Engineer: The target is an NlpC/P60 domain-containing protein from Sphingomonadales, and the binder is a 94-residue minibinder.

Target sequence: MSGERMAARIVAEARALVGVPFRLHGRSAELGLDCVGLAAVALGRAGHSGMAPSGYALRTSDVGRIETWLEQAGLRRVAMAKAGDLALVRPGPLHLHLMIRVPGGFVHAHAGLRQVVEMPGGSPWPIISHWRAI

Starting binder: MSRRLEELKNFLIAIKMEPYGDRVAVDIYIIPKGGRTAFGIQIEFPREDADKLKDRILRAADRFVEKAGKSEPEDAEELAREVRREIERIVEER

Structure prediction before any mutation:
Amino acid sequence: MSGERMAARIVAEARALVGVPFRLHGRSAELGLDCVGLAAVALGRAGHSGMAPSGYALRTSDVGRIETWLEQAGLRRVAMAKAGDLALVRPGPLHLHLMIRVPGGFVHAHAGLRQVVEMPGGSPWPIISHWRAI
Amino acid sequence: MSRRLEELKNFLIAIKMEPYGDRVAVDIYIIPKGGRTAFGIQIEFPREDADKLKDRILRAADRFVEKAGKSEPEDAEELAREVRREIERIVEER
């Protein structure tokens, strides 16, 4: 599968999950998702099977551990972001978060709004790295 | 500091003001009910200014919630831009 088709599938699957309720540790579109669950379901539906359901809490400052886990999930770090990539961001000093880059913005599980949302424009939080399936 | 979720006729609004190291971050996000797109802001200011700015910022957030309660779903982006400008002014004019 070409990288452009995989990226388009990831975007479509992420957007299909907008409106799903937020649930800490949630891994089910039917019951709710957190940011890891959103990424895993969207990538899995798009055809990437390497992202295992994980108990990792992104409330850590240890970027290295999270990036190692992303690598083990079959993603590669990329220097130039494209739609379909995951963005690893830091909303707070003890908090890491994952978002899915889409054309014109991001899709992510927003804890404060209690649902998966699309947000236009740039990231409100510092971006640490971008990660691409295959 | 402060965390609230406001459920209005046409919107959900999330408001958060919390320390972030030697700074305080204000996050305000609004989404029309049943909508796909959230709009919002994050503004930071020095933690040492928190005591003198907190009440002014929270009052601006209250005005935003009140105005959103009288607004149509299509106004979400404009409402977010307005509260951004008001809070930026408060932080800049401290």

How does the starting design sit?

Analyst: Every structure and binding verdict here comes from computation, not from experimental measurement. A binder loop lies along a target strand, with Arg36 and Ala38 both making backbone-to-backbone hydrogen bonds to target Glu118. Binder Thr37 and Phe39 rest against target Pro120. Binder Ala14, Tyr29 and Ile31 gather around Leu113 in a target helix, while binder Leu5 meets target Arg114 and binder Tyr20 meets the target loop at Gly92 and Pro93. Each mutant is compared with the parent, meaning the best design so far.

Engineer: Does I13F+A38W cost us anything in binding?

Analyst: Yes, predicted binding falls sharply. In the parent, Ile13 only grazes target Leu113, while Ala38 sits against target Val117. The mutant has no reliable pose, so its contacts are unknown. Tryptophan may crowd the backbone pairing, but this mutant cannot separate the two mutations.

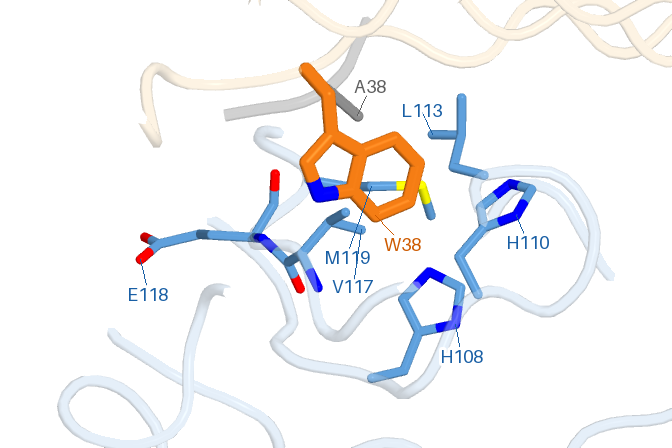
A38W is laid onto the parent's pose near target His110, Val117 and Glu118, with the old side chain gray, the new one orange and target residues blue. Dashes in these pictures mark polar contacts in a single prediction; the description keeps to bonds found in a majority of the models.

Engineer: Compared with the parent, does R36P improve binding?

Analyst: No, predicted binding declines greatly, and the mutant cannot be placed with confidence. Besides its backbone pairing, binder Arg36 forms a salt bridge with target Glu118, touches target Val18 and hydrogen-bonds to the backbone of target Arg15, despite their like charges. Proline has no charge or backbone NH and restricts the chain, any of which could disrupt this arrangement.

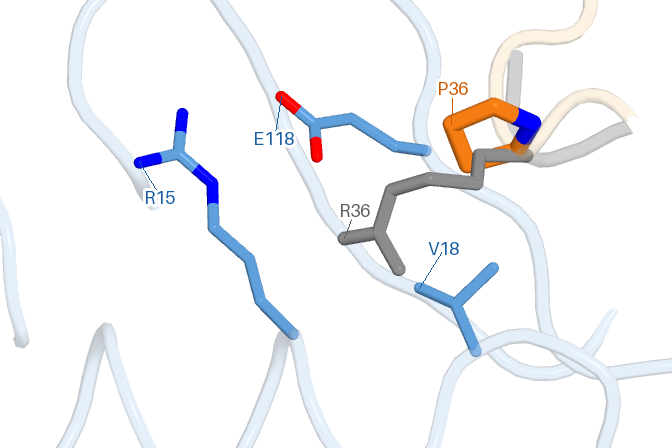
R36P is shown with target Arg15, Val18 and Glu118.

Engineer: Is it correct to say that A14L outperforms the parent?

Analyst: No, it is predicted to underperform by a wide margin. Binder Ala14 fits against Gly112 and Leu113 of the target helix, and with leucine no dependable pose emerges. Glycine allows a very close approach, so I infer there is room for a methyl group and little more.

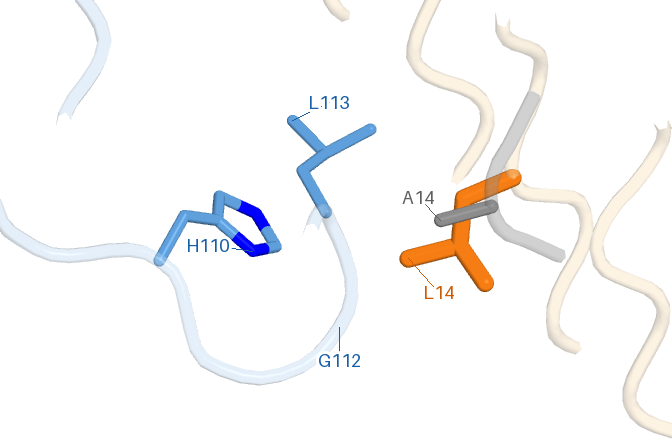
A14L is shown with target His110, Gly112 and Leu113.

Engineer: How would you classify A38K for affinity: enhancing, neutral or detrimental?

Analyst: Strongly detrimental in the prediction, with no trustworthy pose. Lysine puts a long, charged chain where binder Ala38 meets the hydrophobic target Val117. Target Glu118 offers an opposite charge, but its bond to Ala38 is through the backbone, so a salt bridge need not follow.

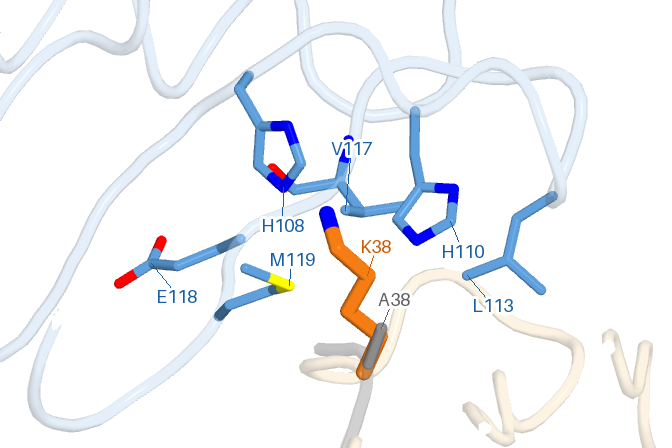
A38K is laid onto the parent's pose near target Val117, Glu118 and Met119.

Engineer: What's I13M+A38Q likely to do to binding?

Analyst: Likely diminish it a great deal. The placement becomes too uncertain to show what replaces the parent's contacts with target Leu113, Val117 and Glu118. Glutamine is neutral but larger than alanine, which fits a size limit at binder position 38, though I13M may contribute.

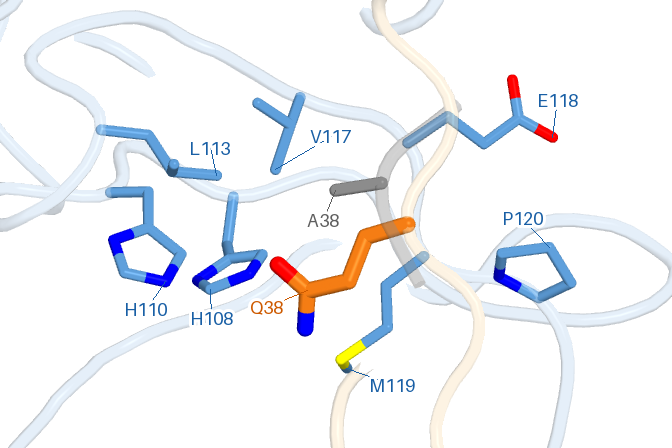
A38Q is shown with target Val117, Glu118, Met119 and Pro120.

Engineer: Does R36M cost us any binding?

Analyst: Yes, the predicted loss is large, and no convincing pose remains. Methionine keeps a backbone NH and a long side chain, so proline's unusual backbone cannot explain both losses here. Arginine's charged, hydrogen-bonding tip probably helps seat the loop near target Arg15 and Glu118.

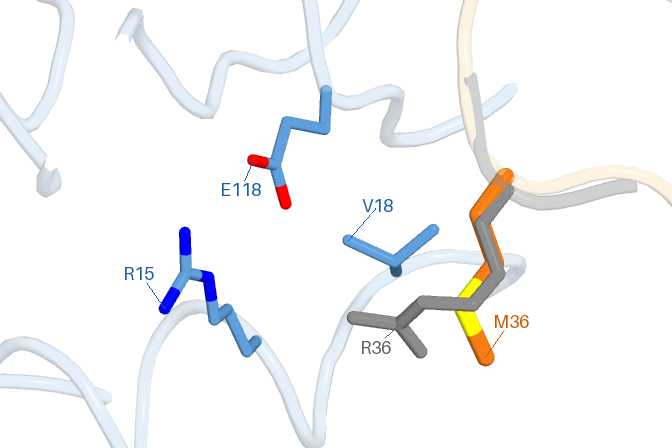
R36M is shown with target Arg15, Val18 and Glu118.

Engineer: Does L12Y+Q42I improve on the parent?

Analyst: No, modelled binding declines steeply. Binder Leu12 only brushes target Leu113 and Gln115, as binder Gln42 does target Pro91, Pro124 and Trp125. The mutant has no reliable pose, and such faint contacts do not explain the loss or identify the mutation responsible.

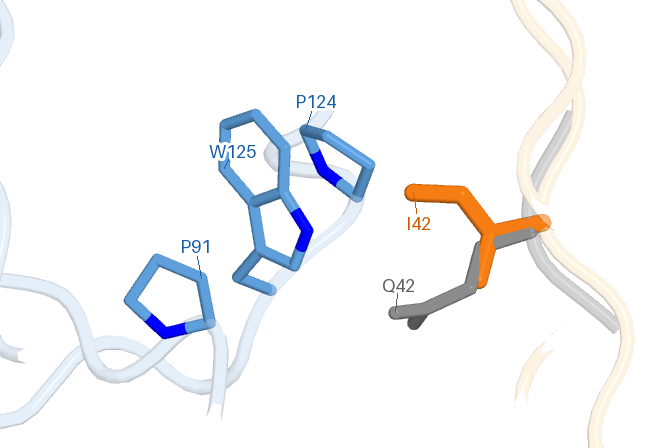
Q42I is laid onto the parent's pose near target Pro91, Pro124 and Trp125.

Engineer: Is it fair to say that A38W alone outperforms the parent?

Analyst: No, it is predicted to do far worse, again without a settled pose. Tryptophan is therefore enough to cause a large loss without I13F. Aromatic, charged and neutral polar replacements all accompany losses here, suggesting that binder residue 38 must be small to fit against target Val117 while pairing with target Glu118.

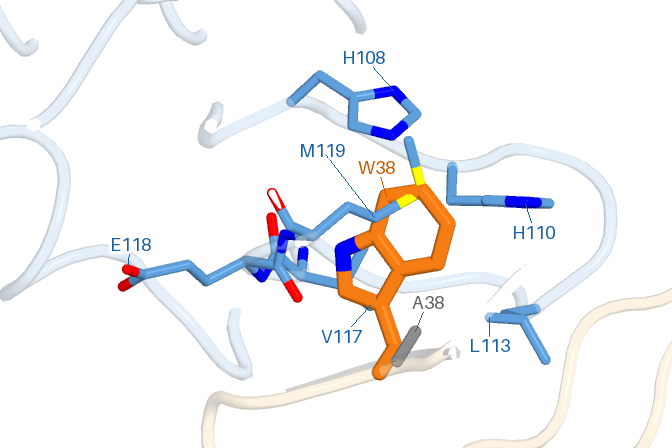
A38W alone is laid onto the parent's pose near target His110, Val117 and Glu118.

Engineer: Is T37N enhancing, neutral or detrimental?

Analyst: Detrimental to predicted affinity. Binder Asn37 touches target Pro120 as threonine does, and binder Leu12 even gains contact with target Leu113, so the contacts alone do not explain it. Asparagine is more polar and lacks threonine's methyl group, which may suit a proline ring less well.

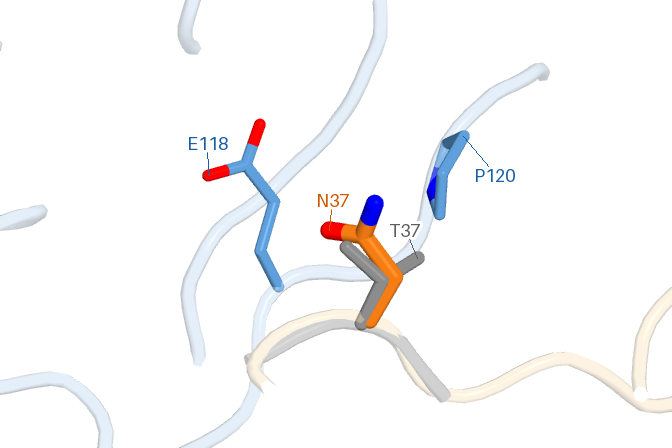
T37N is shown with target Glu118 and Pro120.

Engineer: What's F39V likely to do?

Analyst: Likely diminish binding severely, so the starting design is still the parent. Binder Phe39 lies against target Pro120, and the valine mutant cannot be placed reliably. Aromatic rings pack well on proline, and valine is probably too short to supply that surface.

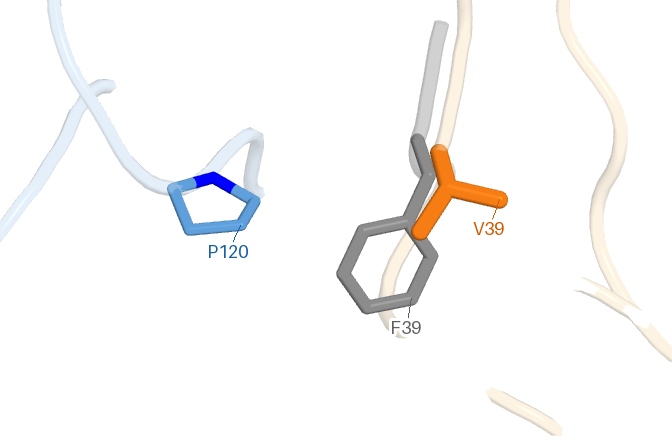
F39V is shown with target Pro120.

Engineer: Does L5F cost us anything?

Analyst: No, it gains predicted binding and becomes the parent. Binder Leu5 touches target Arg114, whereas Phe5 keeps that contact and also reaches target Leu113. The broader ring plausibly covers more nonpolar surface on the target helix.

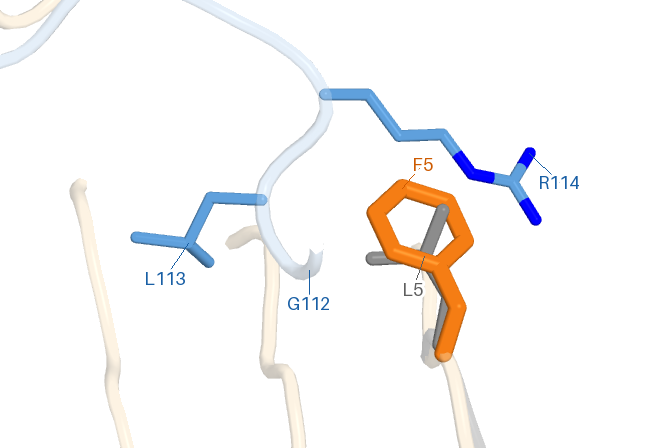
L5F is shown with target Gly112, Leu113 and Arg114.

Engineer: Against that parent, does Y29F+T37I improve binding?

Analyst: Yes, predicted binding improves, and both mutations are carried forward with L5F. Binder Phe29 keeps tyrosine's contacts with target His110, Leu113 and Met119 and adds Pro124 and Trp125. Binder Ile37 still meets target Pro120 and now also rests on Glu118.

Elsewhere, binder Gln42 gains a hydrogen bond to the backbone of target Pro91 and contact with target Trp125, while binder Tyr20 loses contact with that proline. Both mutations remove a hydroxyl, which may ease packing on nonpolar surfaces, but neither can be credited alone.

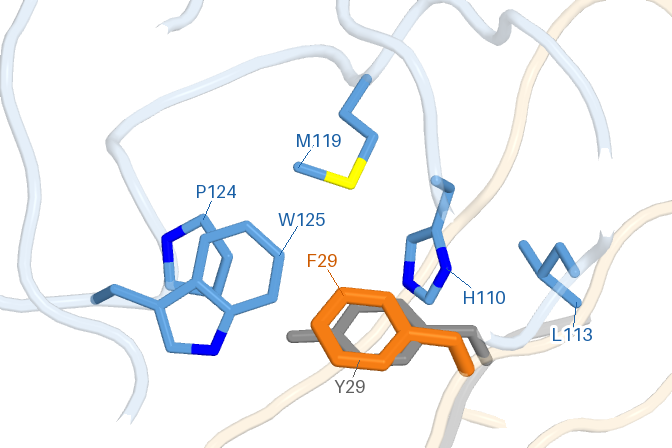
Y29F is shown with target His110, Leu113, Met119, Pro124 and Trp125.

Engineer: Is it correct that Y20T outperforms the parent?

Analyst: No, its predicted performance is about on par, and the parent keeps tyrosine. Binder Tyr20 now hydrogen-bonds to the backbone of target Arg90 and lies against target Arg90, Gly92 and Pro93. Threonine retains only the Pro93 contact, which suggests that the others add little overall.

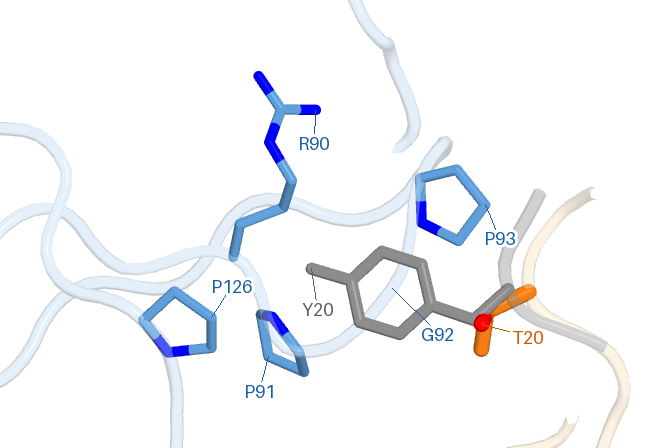
Y20T is shown with target Arg90, Pro91, Gly92 and Pro93.

Engineer: How would you classify I13Y?

Analyst: Strongly detrimental to computed affinity. Binder residue 13 only grazes target Leu113 before and after, so the contacts give no explanation. Tyrosine might disturb the binder's own packing next to Ala14. This is also a reason not to assume that I13F and I13M are harmless in the earlier pairs.

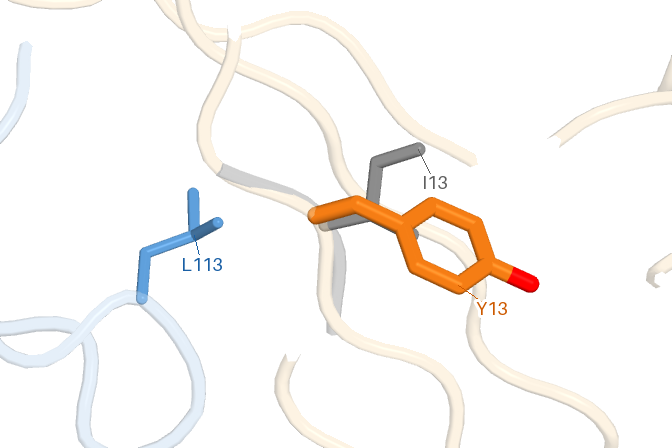
I13Y is shown with target Leu113.

Engineer: What's E44R likely to do to binding?

Analyst: Likely enhance it, and this mutant becomes the parent. Binder Glu44 has no consistent target contact, while Arg44 lies against target Pro126, and binder Tyr20 regains contact with target Pro91. No salt bridge appears for the arginine, so the benefit may come from its longer reach, although an effect of the reversed charge is possible.

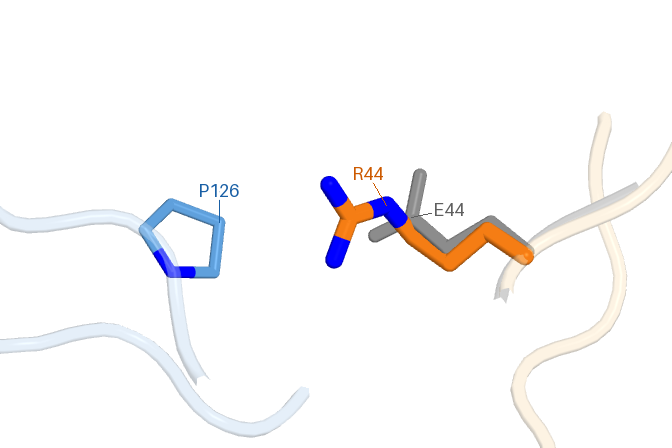
E44R is shown with target Pro126.

Engineer: Does I31W cost us anything in binding?

Analyst: Yes, predicted binding drops, so isoleucine stays. Binder Ile31 spans target Leu113 and Val117. Tryptophan keeps Leu113 but trades Val117 for target Gln115, and binder Phe5 loses its own contact with Leu113. Binder Arg36 recovers a salt bridge to target Glu118 that the current parent lacks, while also nearing the like-charged target Arg15. The large ring seems to upset a compact hydrophobic cluster.

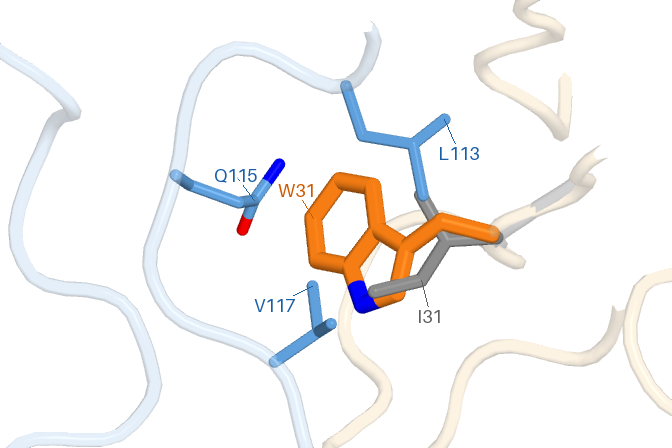
I31W is shown with target Leu113, Gln115 and Val117.

Engineer: Compared with the parent, does F29Q improve binding?

Analyst: No, predicted binding declines sharply. Binder Gln29 still touches target His110 and Leu113 but loses Met119, Pro124 and Trp125. A new contact between binder Tyr20 and target Pro126 does not compensate. Tyrosine and phenylalanine both reach target Met119, so this largely hydrophobic patch appears to favor a ring over a flexible amide.

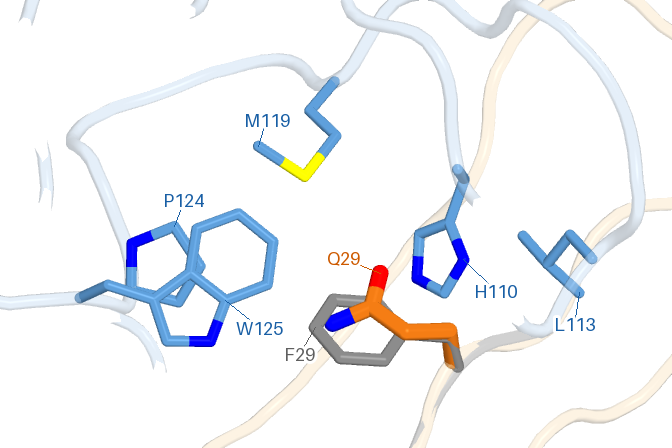
F29Q is shown with target His110, Leu113, Met119, Pro124 and Trp125.

Engineer: Which design comes out best overall?

Analyst: The one carrying L5F+Y29F+T37I+E44R. Its predicted binding is far better than the starting design's, and its interface is modelled with confidence, including a hydrogen bond from binder Asp27 to target Trp125.

Final binder: MSRRFEELKNFLIAIKMEPYGDRVAVDIFIIPKGGRIAFGIQIRFPREDADKLKDRILRAADRFVEKAGKSEPEDAEELAREVRREIERIVEER

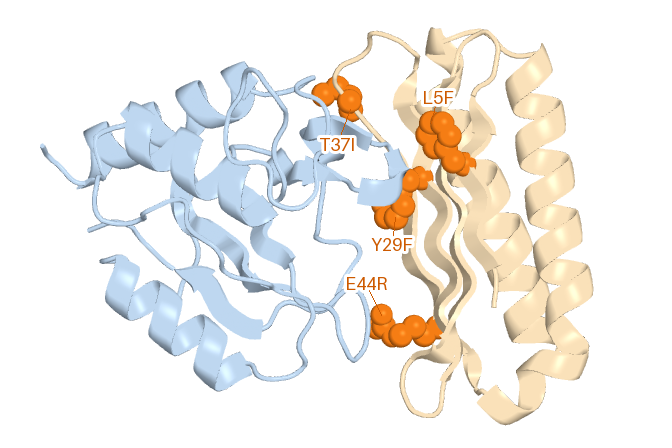
The whole final complex is shown with the target pale blue, the binder pale orange and the side chains that differ from the start as orange spheres.

Engineer: What does this target want from a binder?

Analyst: The predictions favor close backbone pairing with target Glu118, supported by arginine at binder position 36 and a small alanine at 38. That arginine's salt bridge is absent from the best design, so its value may lie as much in its contacts with target Arg15 and Val18. Next door, nonpolar binder Ile37 and aromatic Phe39 cover target Pro120.

Around target Leu113, they favor hydrophobic binder residues sized to the space: small Ala14, branched Ile31, and phenylalanine at 5 and 29. Binder Phe29 also reaches the target loop from Pro124 to Pro126, where binder Asp27, Gln42 and the long Arg44 extend the interface. Binder position 20 accepts either tyrosine or threonine.

On the binder, the predictions argue against adding bulk at 14, 31 or 38, giving up the rings at 29 or 39, replacing Arg36, or putting asparagine at 37. They also favor keeping Ile13, even though it makes so little contact with the target.